# Side-chain swaps in a minibinder against Vibrio adenylate cyclase

The target was adenylate cyclase from Vibrio, or possibly one domain of it.

Target sequence: MYDEHLELQHILLEIKAERWHAIERFLFPYYCYRHRLVSRHGKPDWNLAREQLPRSSKITHRKQSVIEPLVPELSVIGLLKGFWKDNENITLEQLERLLATWLEYVVISKEELKALKQAGLEKSMPSEWYQTDQPTIGARFDKVEIKINR

Starting minibinder: MKTPREREQERLFKELRRVRWNIFLNGPASVASNEEALRDIEERGEEAFRGPDPRLERAFERLFARVRRALDRAR

In silico complex, binder last:
């Protein structure tokens, strides 16, 4: 809990300083703290995350897999930036709610990552996602038919 | 230098975007206050966008309709 809160405050500080590209490095650690994906030394644990996160139905070997956000981290930062610009402020509670809604990680195959790249979706959501009344976090995965076992 | 009408137009777009964010973050809990806000925005918009530039009026109407649909779904 303390590390989760501290990491969230770090993200908030970077937003208030308008250091948008500095935020990326805090997103996965924050997610790990929130979901208890940490080592015995209290550090975010990438291997633990690969073992515990929801995974694609097509994964047969963990060595052939990657951790991938449902919404690209740059797109999450874009949401934070849009909120900041429109509201001219952001509270810790609002930041927490935005991240709880849009920052989600899963395990997919390297082939599925290549499918995202080939569809032009490696670093952005589909173009219609930005225009719809009901954007979903799964829009990239739906576009290339990646199914996640929950 | 922007006219008073141009400043009001900008305020209305910003207020619409803020309502959209409030719906997004707060869902059903925000419905009553956002209904009041949209009613005010609509009334002010009838005056603010009355004029010869149909592109700006259409952009406002499109955004308003998107926010109205989002609010109706949040009920």
């Amino acid at each position: 809990m303390y590390d989760e809160h501290l990491e969230l405050q770090h993200i908030l500080l970077e937003i208030k300083a308008e250091r948008w590209h500095a935020i990326e490095r805090f997103l996965f650690p924050y997610y790990c703290y929130r979901h208890r994906l940490v080592s015995r030394h209290g550090k975010p644990d990438w291997n633990l995350a690969r073992e515990q996160l929801p995974r694609s139905s097509k994964i047969t070997h963990r060595k052939q897999s990657v951790i991938e956000p449902l919404v690209p981290e740059l797109s999450v930062i874009g949401l934070l930036k849009g909120f900041w610009k429109d509201n001219e402020n952001i509270t810790l509670e609002q930041l927490e709610r935005l991240l709880a809604t849009w920052l989600e990680y899963v395990v997919i195959s390297k082939e599925e990552l290549k499918a995202l790249k080939q569809a032009g979706l490696e670093k952005s959501m589909p173009s219609e996602w930005y225009q719809t009344d009901q954007p979903t976090i799964g829009a990239r995965f739906d576009k290339v038919e990646i199914k996640i076992n929950r | 230098m922007k006219t008073p009408r141009e400043r009001e137009q900008e305020r209305l777009f910003k207020e619409l975007r803020r309502v959209r964010w409030n719906i997004f973050l707060n869902g059903p809990a925000s419905v009553a206050s956002n209904e009041e806000a949209l009613r005010d925005i609509e009334e002010r918009g009838e005056e603010a966008f009355r004029g010869p530039d149909p592109r700006l009026e259409r952009a406002f109407e499109r955004l308003f309709a998107r926010v109205r649909r989002a609010l109706d779904r949040a009920r």

All structures and changes in binding described here were computed from modelled interfaces, and none was measured.

## The charged contacts and the middle of helix 1

The first design made the swap R73N in the binder's helix 3, where the arginine hydrogen-bonded to and rested against Q134 in a target loop. Predicted affinity was essentially unchanged, and the starting sequence remained the running best. The asparagine still touched Q134 without the hydrogen bond, suggesting that this bond added little.

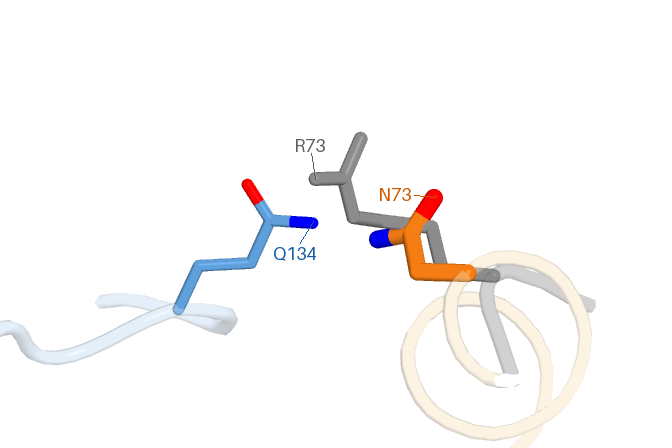
The R73N swap beside target Q134, with the old side chain in gray, the new one in orange and the target in blue. Only one of the repeated predictions is pictured each time, with dashes for its possible hydrogen bonds; only those that persist from model to model count as bonds in the text.

The next design combined R18T, L25H and R69E. Binder R18 had hydrogen-bonded to the backbone of target D86, touched N87 and formed a salt bridge with E88. Binder L25 had lain against target F83, Q94 and L98, and binder R69 had paired with target D133. Predicted affinity fell sharply, and the swaps were dropped. No reliable bound arrangement emerged. A polar ring on a largely hydrophobic patch, or a negative charge facing D133, could each have been costly, but the effects could not be separated.

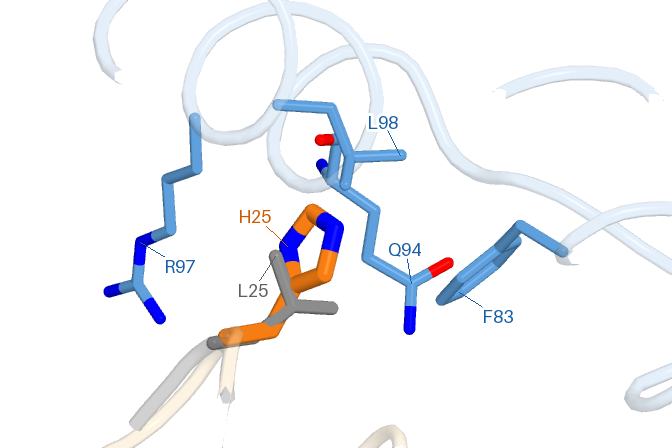
L25H, with the variant laid onto the earlier design's pose, near target F83, Q94, R97 and L98.

R17A shortened a helix 1 arginine that lay against target D86 and formed a salt bridge with it. This design was predicted to bind more weakly and was set aside. Its placement on the target was uncertain, but alanine offers neither charge nor reach, so the lost pairing with D86 was a likely cause.

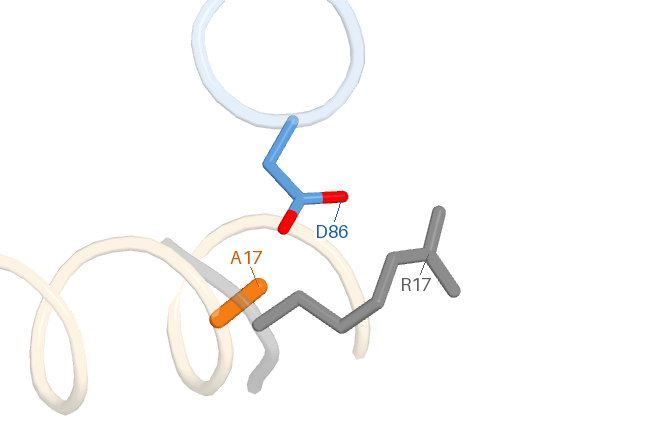
The R17A swap beside target D86.

R73K returned to the arginine that hydrogen-bonded to target Q134. Predicted affinity held level, leaving the running best in place. Like asparagine, lysine kept the contact without the bond, and preserving the positive charge brought no evident advantage.

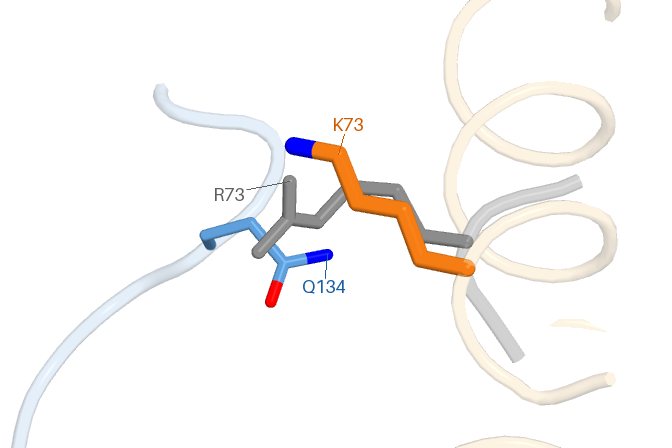
The R73K swap beside target Q134.

In helix 1, R20K replaced an arginine that only grazed target T132. There was no appreciable change in predicted affinity, and the swap was not kept. The lysine made no lasting contact, but there had probably been little to lose.

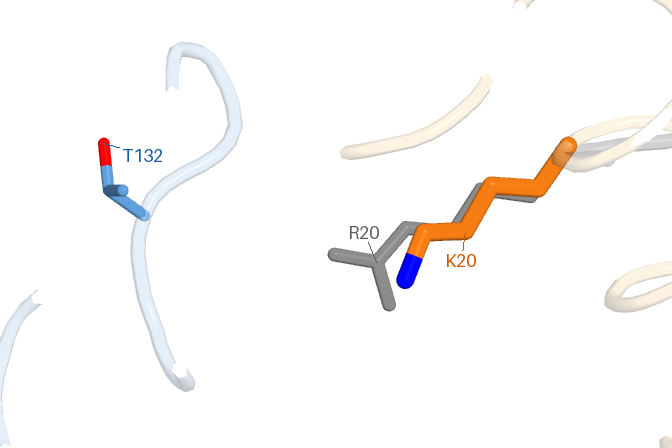
The R20K swap near target T132.

R66P altered a helix 3 arginine that touched target Q131, hydrogen-bonded to its backbone and formed a salt bridge with D133. The design was predicted to bind about as tightly as the running best, which stayed. Proline merely brushed D133. Since proline also tends to disturb helices, this tolerance suggested that the interface depended little on R66.

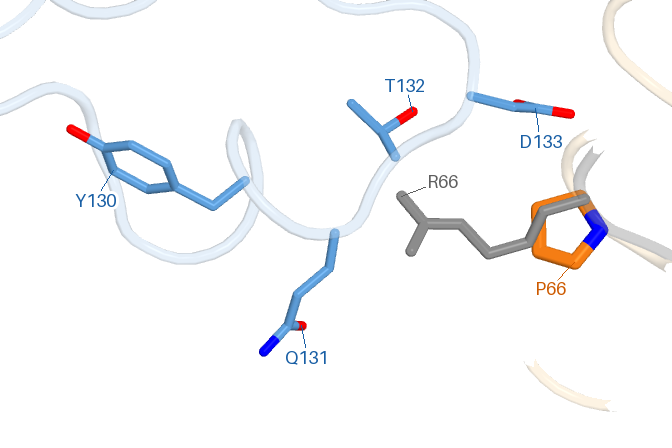
The R66P swap beside target Y130, Q131, T132 and D133.

L25N changed only the leucine seated on target F83, Q94 and L98. Predicted affinity was much lower, and the leucine was retained. The model could not place this binder with confidence. Asparagine is close to leucine in size but polar, so the patch probably needed a nonpolar partner: burying an amide without satisfying its hydrogen bonds is costly.

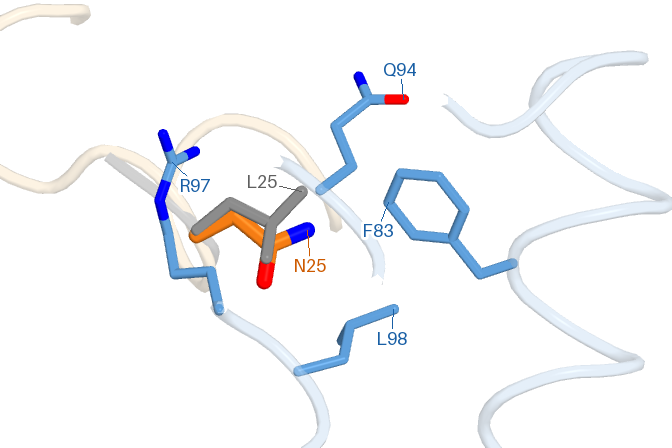
The L25N swap among target F83, Q94, R97 and L98.

R18Q removed the charge from the binder residue that reached target N87, E88 and the backbone of D86. Predicted affinity stayed about the same, as did the running best. Glutamine kept only the backbone hydrogen bond. The salt bridge with E88 thus appeared dispensable, perhaps because binder K14 also paired with that glutamate.

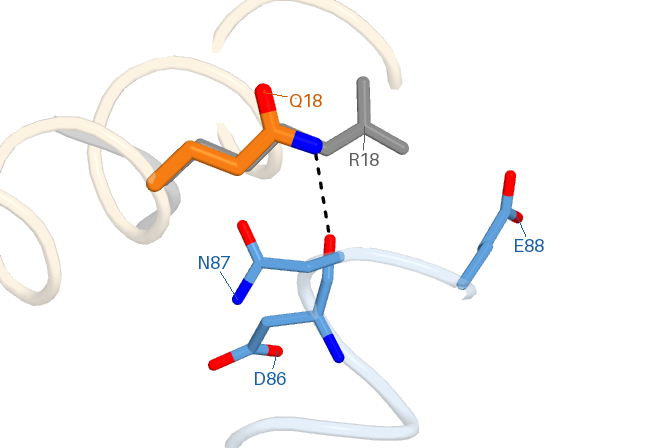
The R18Q swap beside target D86, N87 and E88.

## The surface around target L98 and W102

F24Q exchanged a binder phenylalanine that rested on target L98 and W102. Predicted affinity rose, and this design became the running best. The glutamine touched W102 but not L98. Elsewhere, binder K14 came against target D86, and binder R73 hydrogen-bonded to the backbone of D133. A slimmer, flexible side chain may have let the binder settle differently, though the local contacts alone did not explain the gain.

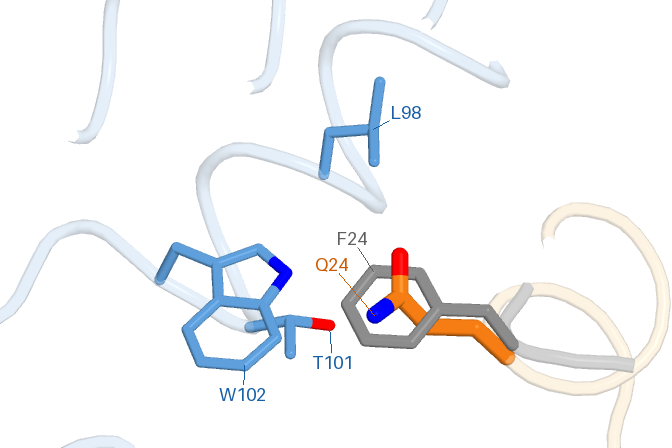
The F24Q swap near target L98, T101 and W102.

On that background, R18K, L25Y and R73A were made together. Binder R18 had engaged target E88 and the D86 backbone, L25 now covered R97 as well as F83, Q94 and L98, and R73 had contacted Q134 and the D133 backbone. Predicted affinity was lower, so none was carried forward.

K18 touched D86 and N87 without either polar interaction, and A73 lost contact with the target. Y25 kept the leucine's neighbours and hydrogen-bonded to W102 and, through backbone, to R97, while binder N26 gained a bond to Q94. However, binder W21 came away from target L98. The bulkier tyrosine may have displaced it, although any of the swaps could have contributed to the decline.

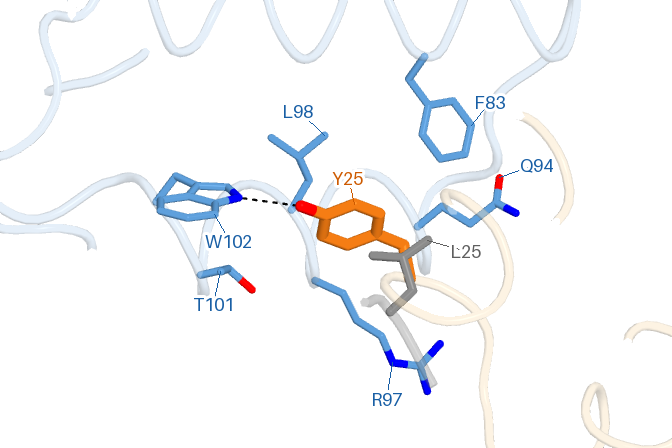
The L25Y swap among target F83, Q94, R97, L98, T101 and W102.

Another design joined R18M, Q24L and L25M. These replaced the binder's link to target D86 and E88, its glutamine against W102, and its leucine on the F83 and L98 patch. The design was predicted to bind far more weakly and was discarded. With no dependable model of the complex, the cause remained open. Methionine at 18 and leucine at 24 both removed hydrogen-bonding groups, and the added hydrophobic surface evidently did not compensate for what was lost.

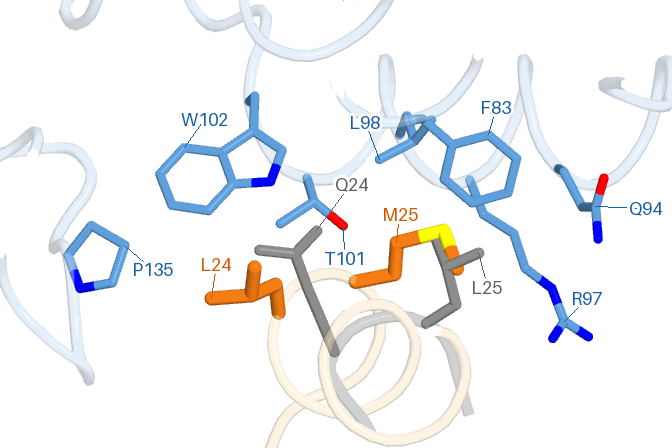
The L25M and Q24L swaps near target F83, Q94, R97, L98 and W102.

L25M was also combined with N26S and R73Y. Besides the leucine, this changed binder N26, which hydrogen-bonded to target R97, and binder R73, which met D133 and Q134. Predicted affinity fell, and the F24Q design remained the running best. M25 missed F83, S26 scarcely reached R97, and Y73 touched only Q134. Binder K14 also left target D86, and binder W21 left L79. Helix 1 seemed less well seated, though no single swap could be blamed.

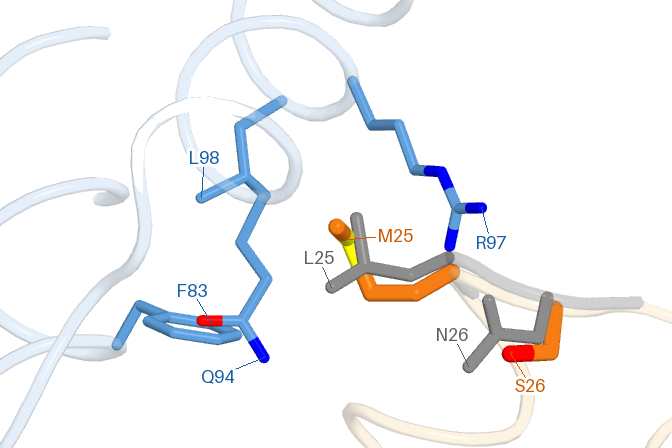
The L25M and N26S swaps beside target F83, Q94, R97 and L98.

Q24N shortened the binder side chain resting on target W102 by one methylene group. Predicted affinity dropped steeply, and glutamine was kept. The asparagine made no stable contact, and again K14 lost target D86 and W21 lost L79. Because the amide was preserved, the difference was probably reach: both phenylalanine and glutamine could extend to W102, whereas asparagine fell short.

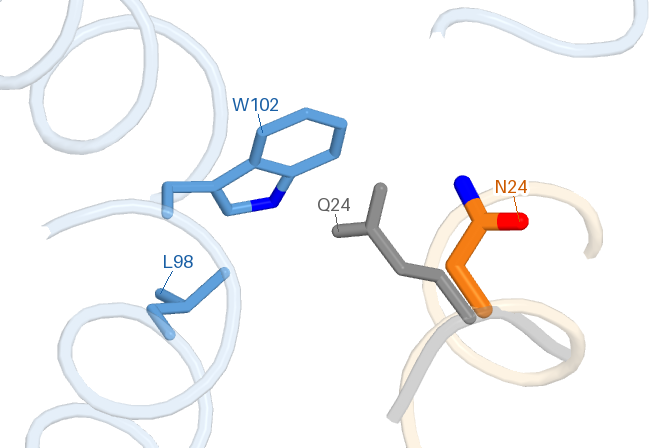
The Q24N swap near target L98 and W102.

## Target R97, D86 and the D133 loop

N26Y replaced the binder asparagine that hydrogen-bonded to target R97. The design was predicted to bind more tightly and became the running best, now carrying F24Q and N26Y. Tyrosine lay against R97 in place of the hydrogen bond, while binder R66 lost its close packing with target D133. An aromatic ring offers a broad face to arginine's aliphatic stem and flat charged group, which may have been worth more than an exposed hydrogen bond.

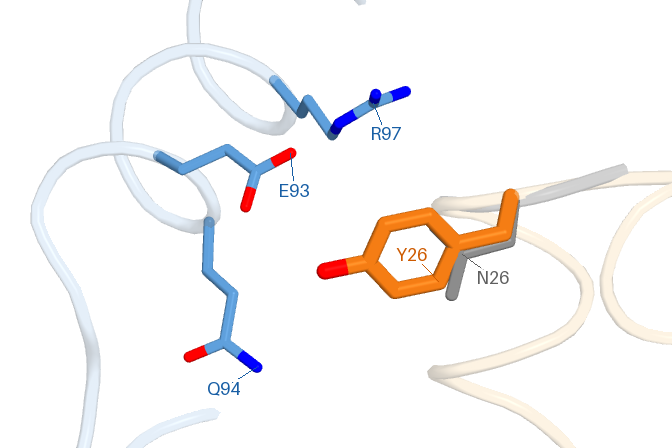
The N26Y swap beside target E93, Q94 and R97.

R17Y put a tyrosine in place of the binder arginine that lay against target D86 and paired with its charge. Predicted affinity was far lower, and the swap was rejected. The ring still touched D86, and binder R18 and R66 gained contacts with target N87 and D133, respectively, but the salt bridge was gone. Together with R17A, this suggested that the position needed positive charge, for which bulk was no substitute.

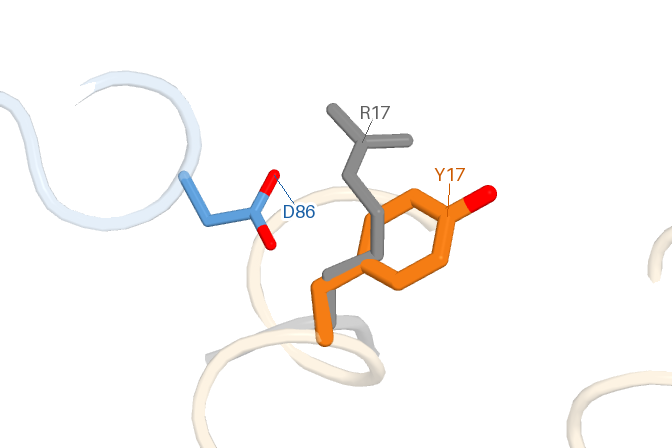
The R17Y swap beside target D86.

P28A, S33E and R66I were introduced together. Binder P28 and S33, in helix 2, had no persistent target contacts, whereas R66 formed a salt bridge with target D133. Predicted affinity was higher, and all three swaps entered the running best.

A28 and E33 remained clear of the target, and I66 rested against D133. Binder R73 gained a salt bridge with that aspartate, and binder R20 hydrogen-bonded to the backbone of target T132. Removing one arginine may have made room for another, and replacing proline may have steadied helix 2, but neither idea was tested alone.

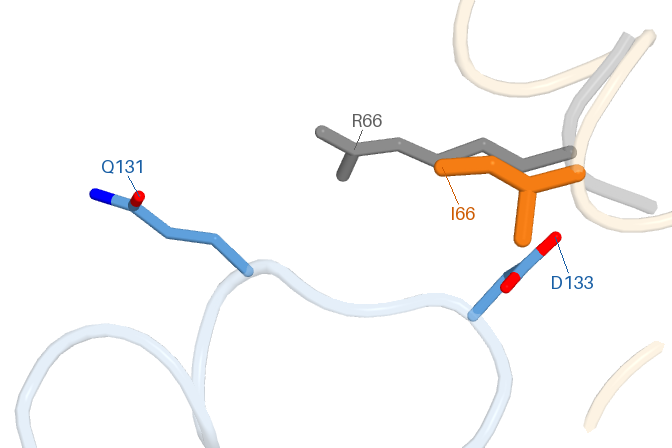
The R66I swap beside target Q131 and D133.

## What the target wants from a binder

The best design overall carried F24Q, N26Y, P28A, S33E and R66I. Its predicted affinity was far higher than that of the starting sequence, and its interface was modelled with confidence.

Final sequence: MKTPREREQERLFKELRRVRWNIQLYGAASVAENEEALRDIEERGEEAFRGPDPRLERAFERLFAIVRRALDRAR

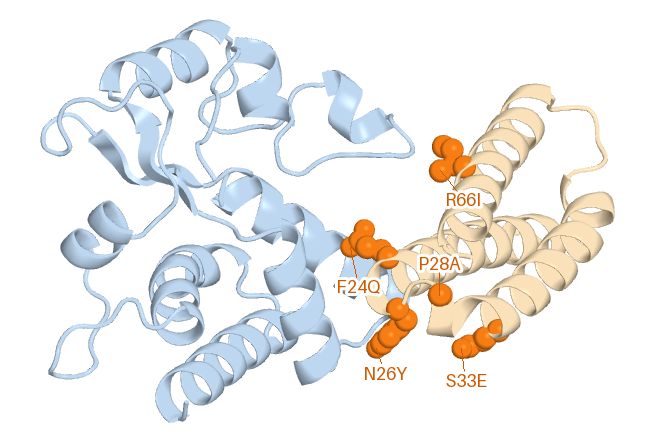
The whole final complex, with the target in pale blue, the binder in pale orange and the side chains that differ from the start as orange spheres.

The predictions favored an interface carried mainly by the binder's helix 1. Binder W21 lay across target L79, G82, F83 and L98 and hydrogen-bonded to D86, although it was never swapped and its importance was inferred from contacts alone. Next to it, leucine suited position 25 on the F83 and L98 patch. Every design replacing that leucine had lower predicted affinity, but only asparagine was tested by itself.

Around this core, the predictions favored arginine at 17 to pair with target D86, and tyrosine at 26 to lie against R97 and, in the final complex, E93. At 24 they favored glutamine, long enough to reach W102 and ultimately hydrogen-bonded to it. Binder positions 18, 20, 66 and 73 tolerated the single swaps tried on the starting sequence, while the charge pairs of K14 with target E88 and R69 with D133 were never tested in isolation.

The changes to avoid, by these predictions, were losing the positive charge at 17, shortening the side chain at 24 to asparagine, and placing a small polar residue at 25.